# Side-chain replacements in a minibinder against an Actinomycetes cupin

The target is a cupin from Actinomycetes: MAKLSKDDETARVERMTGYEGRYREADGYTIAFEKFEEGGDFTPFYQGLPDDLCQSHHWGYVVRGRLIMHTPAGDEIVEAGEAYYTAPGHTDELDPGTELVEFSPTDELARTLAVVAQNLASDAS

The starting minibinder is: QRKLTPRELKKNFYVGFGRQAMIGLFMVENPGFSDKELDDYIASDDFSKAVAIAKIAAQKHLDRQ

Computed backbone of the complex, before any changes:
């Protein structure tokens, strides 16, 4: 059994003013608690993925704020207090002040993030 | 103490995303990684250099949007 809270001191933490993320991998899944003071649309970072979209499955719950999933079939909006599932083939946008927990297969998520990392390295050069 | 502007806050947000992206790349390159291997990578000079790249890219992205 594994668990994670937004204040867990034993988890991997990404913290800077305006953003906090806590992560734990367990049994092939990544659990992420995240807080975003400023939001944004991540769509431009997904260039190079199949159809320029994230191909990971995600399950989550929006604690506060609002999550917008952009899909070929249109936008899907998740309000605070709602649990969600997102199929492969999306990008994401977050309102300022959004807090959420999200569960993703680690290998699927890592494949998306690896392409993002390569784009960031290309942009910086 | 020091109050950040909305633009500085958005930059921090993009940098956080970039750090996760660099971790994702490590995971793809090191399948079967252990918690210790991941912690060692995050503490490494290589990760520090990757984060510096993410900071530059975040600023360029923010300037274009």
């Amino acid at each position: 059994m594994a668990k994670l809270s937004k204040d867990d001191e034993t988890a991997r933490v990404e913290r800077m003013t305006g953003y906090e993320g806590r992560y734990r991998e367990a049994d092939g899944y990544t659990i992420a608690f995240e807080k975003f003071e400023e939001g944004g649309d991540f769509t431009p970072f997904y260039q190079g993925l199949p159809d320029d979209l994230c191909q990971s499955h995600h399950w989550g719950y929006v604690v506060r704020g609002r999550l917008i999933m952009h899909t070929p079939a249109g936008d899907e909006i998740v309000e605070a207090g709602e649990a969600y599932y997102t199929a492969p083939g999306h990008t994401d946008e977050l309102d300022p002040g959004t807090e959420l927990v999200e569960f993703s297969p680690t290998d699927e998520l890592a494949r998306t993030l690896a392409v993002v990392a390569q784009n960031l390295a290309s942009d910086a050069s | 103490q020091r109050k950040l502007t909305p633009r500085e806050l958005k930059k921090n947000f993009y940098v956080g995303f970039g750090r996760q992206a660099m971790i994702g790349l490590f995971m793809v390159e090191n399948p079967g990684f252990s918690d210790k291997e991941l912690d060692d990578y995050i503490a490494s000079d290589d990760f520090s250099k990757a984060v510096a790249i993410a900071k530059i890219a975040a600023q360029k992205h923010l300037d274009r949007q």

All structures and binding effects described here are predicted by computation, and none is measured.

## Isoleucine in place of Met22

The first mutant puts isoleucine in place of Met22, which lies in the binder's first helix and rests against target Ala117 and Leu120. The replacement is predicted to be strongly deleterious, so the starting design remains the reference, the best design so far. No reliable binding arrangement emerges. Isoleucine is also hydrophobic, but it branches near the backbone and may lack the reach and flexibility this site needs.

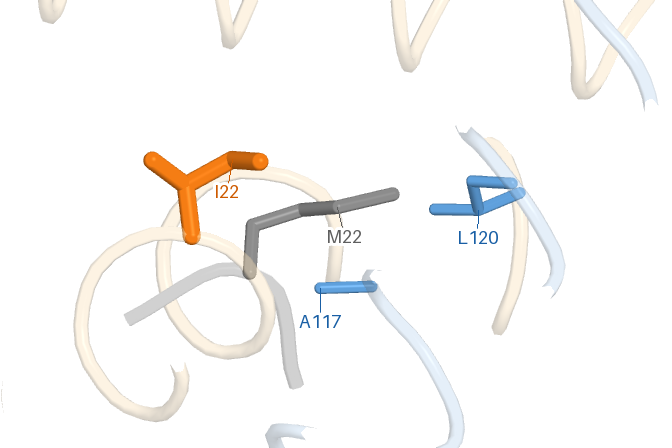
Isoleucine (orange) in place of binder Met22 (gray), with target Ala117 and Leu120 (blue). The close-ups each come from a single predicted structure, whose polar contacts are dashed; a bond that most other predictions lack is treated as absent in the text.

## Valine in place of Ala21

Binder Ala21, in the same helix, touches target Val116 and Ala117. With valine here, the mutant comes out far behind in the prediction. Its position on the target is uncertain, plausibly because the two helices approach too closely to admit much more than a methyl group.

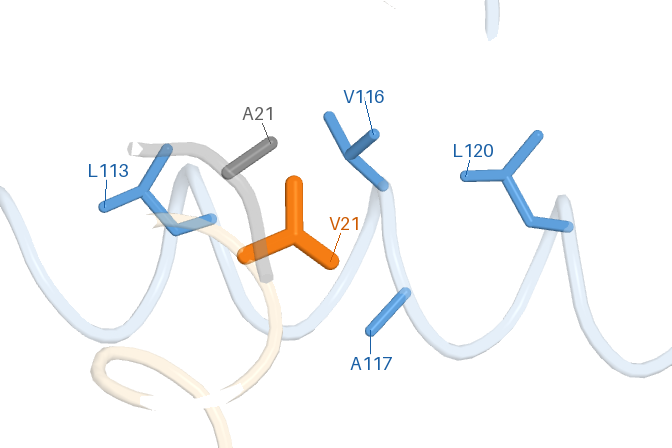
Valine in place of binder Ala21, with target Leu113, Val116, Ala117 and Leu120.

## Lysine in place of Pro6

Near the start of the binder's first helix, lysine takes the place of Pro6, which only grazes target Glu38. This mutant outperforms the reference in silico, and Lys6 is carried forward. The lysine lies against Glu38, where its length and positive charge probably suit the acidic loop, although no salt bridge is modelled.

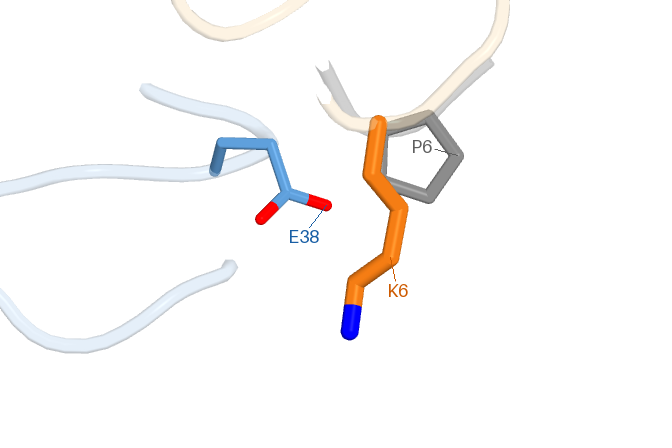
Lysine in place of binder Pro6, with target Glu38.

## Tyrosine in place of Leu25

Leu25, late in the binder's first helix, covers target Ala114 and Ala117. Tyrosine in its place is predicted to be highly deleterious. The model yields no dependable complex. The small target alanines may allow a close fit that a long, rigid ring with a polar tip disrupts.

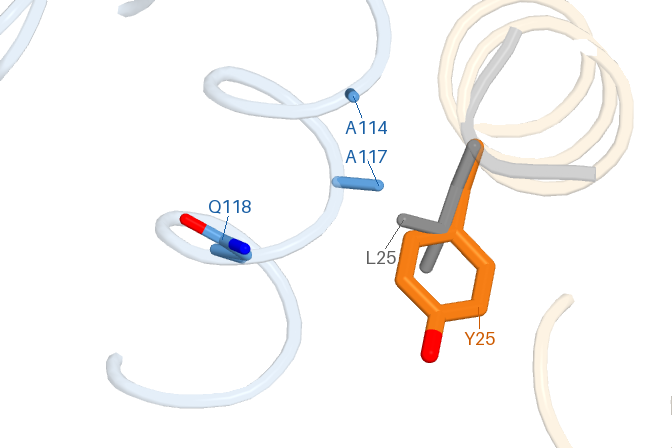
Tyrosine in place of binder Leu25, with target Ala114, Ala117 and Gln118.

## Asparagine in place of Leu4

In the binder's opening loop, asparagine replaces Leu4, which leans on target Thr17. The mutant underperforms in silico by a wide margin. It cannot be placed with confidence, suggesting that a nonpolar contact helps secure this end of the interface and that a polar amide is a poor substitute.

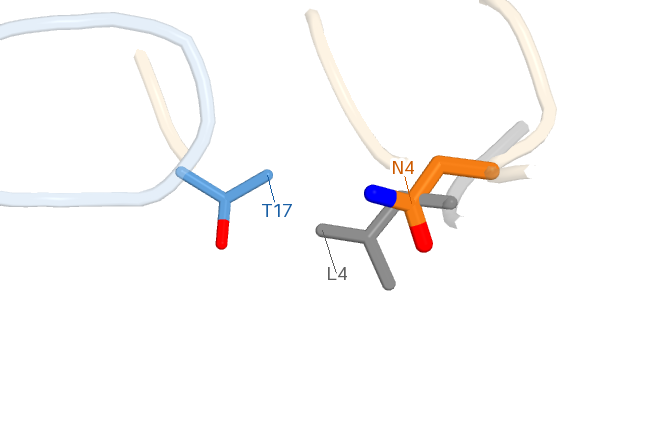
Asparagine in place of binder Leu4, with target Thr17.

## Asparagine in place of Met27

Met27, toward the end of the binder's first helix, contacts target Ala110. With asparagine here, the design comes out far behind in the prediction. No well-defined complex results, perhaps because the shorter, polar side chain cannot cover the alanine as methionine does.

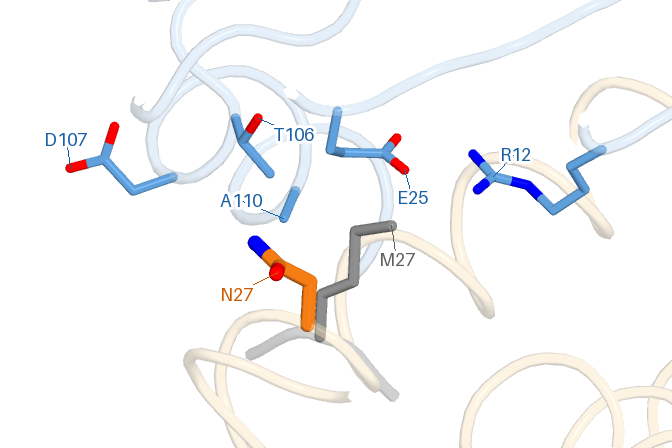
Asparagine in place of binder Met27, overlaid on the reference complex, with target Arg12, Glu25, Thr106, Asp107 and Ala110.

## Phenylalanine in place of Val15

Midway along the binder's first helix, Val15 meets target Met16. Phenylalanine in its place is predicted to be severely deleterious. The binding mode becomes uncertain. Aromatic rings often pair well with methionine, so the likelier difficulty is a lack of room.

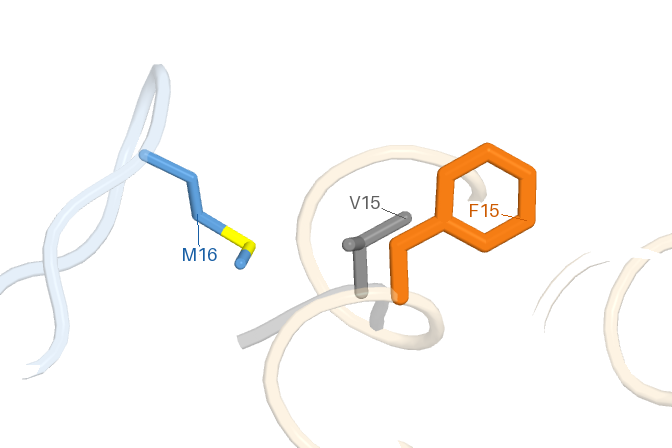
Phenylalanine in place of binder Val15, with target Met16.

## Serine in place of Ile53

This mutant has serine in place of Ile53, a residue of the binder's third helix that sits against target Ala121. It underperforms the reference in silico. Serine loses that contact and merely brushes target Leu120 and Ala124. Its smaller nonpolar surface and weaker preference for helices may both contribute.

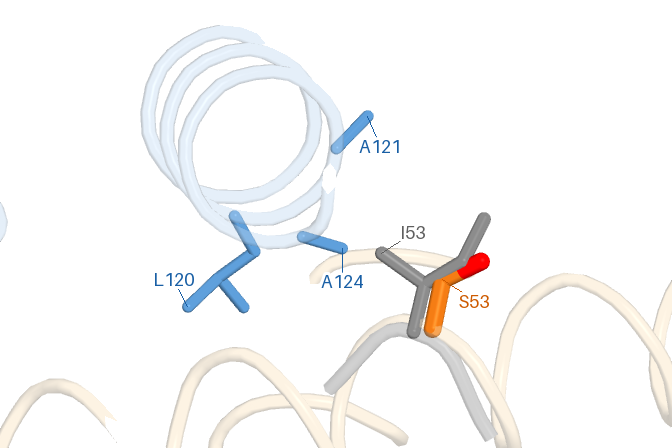
Serine in place of binder Ile53, with target Leu120, Ala121 and Ala124.

## Leucine in place of Ala21

Leucine now replaces binder Ala21, opposite target Val116 and Ala117. The prediction puts this mutant far behind the reference. As with valine, no trustworthy arrangement is found. Leucine is a good helix former, so excess size is the simplest explanation for both results.

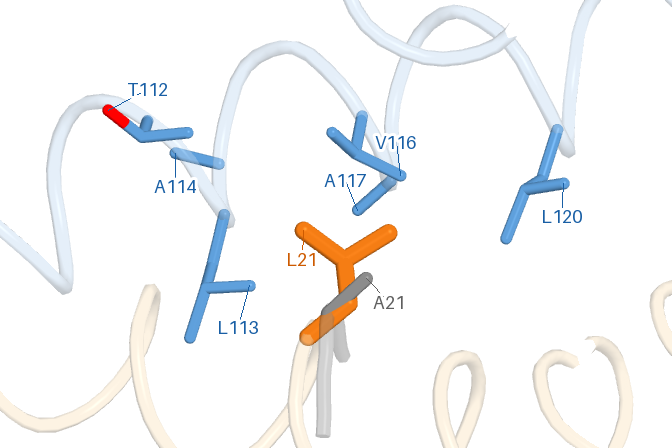
Leucine in place of binder Ala21, overlaid on the reference complex, with target residues including Leu113, Val116, Ala117 and Leu120.

## Methionine in place of Gln20

Gln20, in the binder's first helix, lies against target Tyr23. Methionine in its place is predicted to be strongly deleterious. It keeps Tyr23 and also reaches target Glu14 and Leu113, but the binder shifts. Binder Phe13 gains contact with target Met16 and Tyr19, while binder Lys6, Leu9 and Asn12 lose their packing against target Glu38, Glu37 and Met16, respectively. The more hydrophobic side chain may improve its own surroundings at the expense of the overall fit.

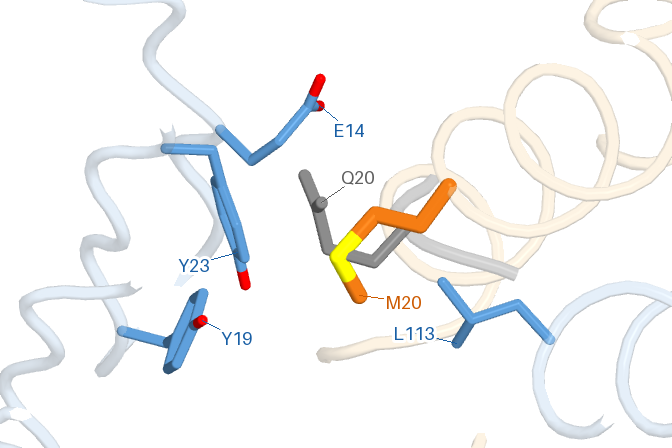
Methionine in place of binder Gln20, with target Glu14, Tyr19, Tyr23 and Leu113.

## Tyrosine in place of Ala57

In the binder's third helix, tyrosine replaces Ala57, which touches target Leu120. The mutant underperforms in silico. The ring retains Leu120 and adds target Phe45 and Asp123, while binder Phe13 loses target Gly39. The contacts alone do not explain the result, though accommodating the ring may strain the fit.

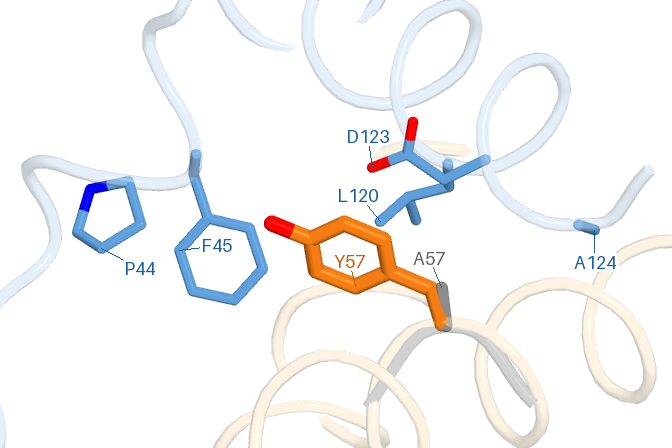
Tyrosine in place of binder Ala57, with target Pro44, Phe45, Leu120, Asp123 and Ala124.

## Valine in place of Phe13

Phe13 projects from the binder's first helix onto target Phe36, Gly39, Gly40 and Phe42. With valine here, the mutant comes out ahead in the prediction and becomes the reference, carrying both Lys6 and Val13.

Valine keeps both target phenylalanines and trades the glycines for Glu38. Binder Tyr14 gains contact with target Phe42, although binder Lys60 loses a hydrogen bond to the backbone of target Ala124. A compact hydrophobic group may let the helix settle more comfortably against the target loop.

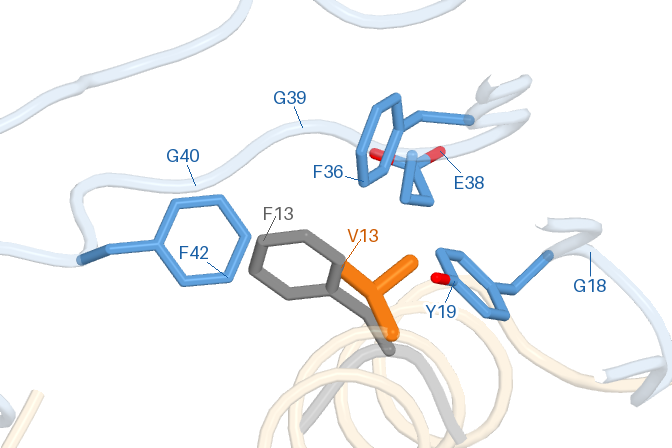
Valine in place of binder Phe13, with target residues including Phe36, Glu38, Gly39, Gly40 and Phe42.

## Methionine in place of Phe17

One helical turn along, binder Phe17 nestles among target Phe42, Phe45, Tyr46 and Val116. Methionine in its place is predicted to be deleterious. It holds the phenylalanines but loses Tyr46 and Val116, and renewed contact between binder Lys60 and target Ala124 does not compensate. A broad ring probably fills this largely aromatic pocket better than a slender chain.

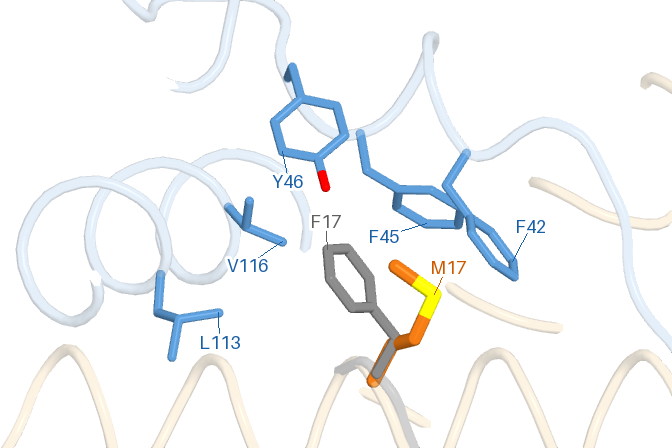
Methionine in place of binder Phe17, with target Phe42, Phe45, Tyr46, Leu113 and Val116.

## Isoleucine in place of Ala58

Ala58, in the binder's third helix, has no persistent contact with the target. Isoleucine in its place is predicted to be beneficial, and it joins Lys6 and Val13 in the reference.

The new side chain only skims target Phe45 and Leu120. Elsewhere, binder Tyr14 gains contact with target Gly40 and a hydrogen bond to the backbone of target Asp41. Binder Ala54 meets target Leu120, while binder Ile53 leaves target Ala121. The benefit may therefore be indirect, with the added bulk adjusting how the binder's helices sit.

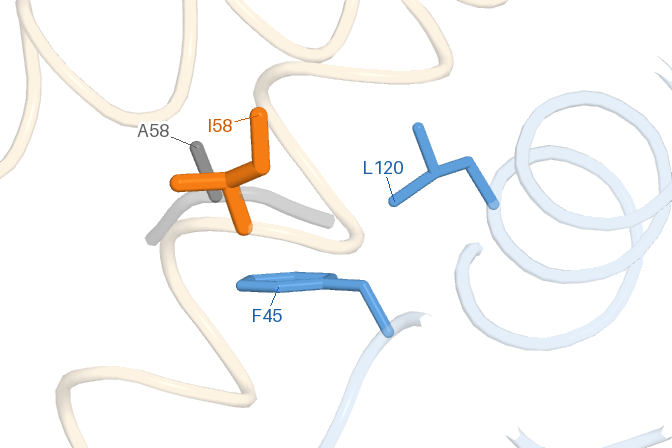
Isoleucine in place of binder Ala58, with target Phe45 and Leu120.

## Threonine in place of Ile58

Threonine next replaces binder Ile58, with its light contacts to target Phe45 and Leu120. This mutant comes out behind in the prediction, so isoleucine stays. Threonine grazes only Leu120. Binder Ile53 regains target Ala121, but binder Phe17 and Ala54 lose target Phe42 and Leu120, respectively. Threonine and isoleucine both branch near the backbone, which points to nonpolar bulk as isoleucine's likely advantage.

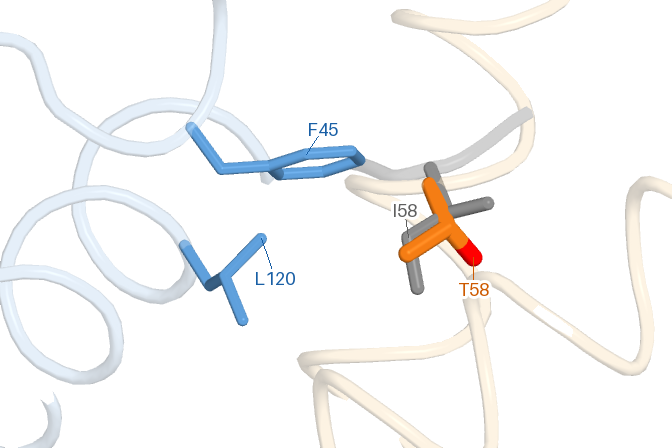
Threonine in place of binder Ile58, with target Phe45 and Leu120.

## Leucine in place of Tyr14

Tyr14, in the binder's first helix, contacts target Gly40, Phe42 and Phe45 and hydrogen-bonds to the backbone of target Asp41. Leucine in its place is predicted to be roughly neutral, and the reference keeps tyrosine. Leucine retains only the phenylalanine contacts, while binder Lys10 picks up target Glu38. Hydrophobic packing may matter more here than the hydrogen bond.

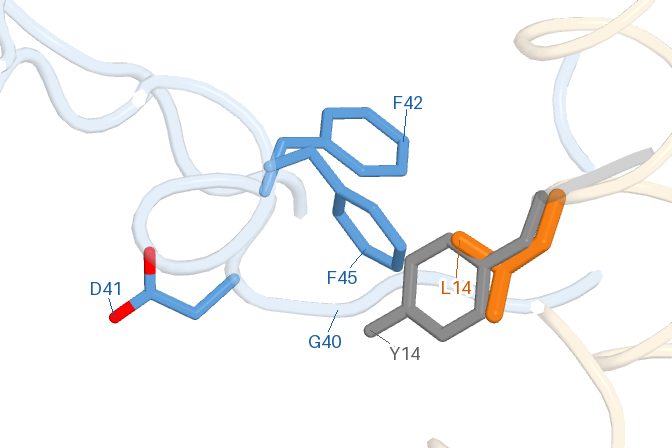
Leucine in place of binder Tyr14, with target Gly40, Asp41, Phe42 and Phe45.

## The design with Lys6, Val13 and Ile58

The best design of the series has lysine in place of Pro6, valine in place of Phe13 and isoleucine in place of Ala58. It far outperforms the starting design in silico, and its interface is predicted with confidence.

Its sequence is: QRKLTKRELKKNVYVGFGRQAMIGLFMVENPGFSDKELDDYIASDDFSKAVAIAKIAIQKHLDRQ

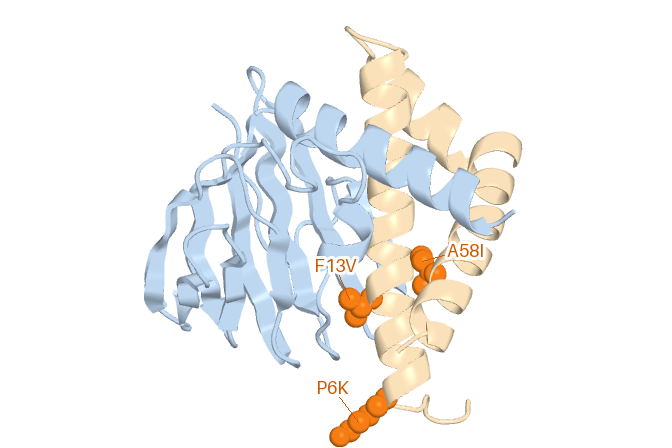
The final complex, with the target in pale blue, the binder in pale orange and binder Lys6, Val13 and Ile58 as orange spheres.

## What this target wants from a binder

The predictions favor an interface carried mainly by the binder's first helix, with closely fitted nonpolar side chains. Along the target helix from Ala110 to Leu120, they favor a small alanine at binder position 21, flexible methionines at 22 and 27, and leucine at 25. Around target Phe36, Phe42 and Phe45, they favor a compact hydrophobic residue at binder position 13, an aromatic ring at 17, and either tyrosine or leucine at 14.

Elsewhere, the preferred binder residues are Leu4 against target Thr17, Lys6 beside target Glu38, Val15 against target Met16, and polar Gln20 against target Tyr23. In the binder's third helix, the nonpolar bulk of isoleucine is favored at 53 and 58.

The predictions disfavor enlarging binder position 21, branching near the backbone at 22, large rings at 15, 25 or 57, methionine at 17 or 20, and small polar residues at 4, 27, 53 or 58. A side chain that touches more of the target can still weaken predicted binding, so each replacement is best judged by the fit of the whole interface.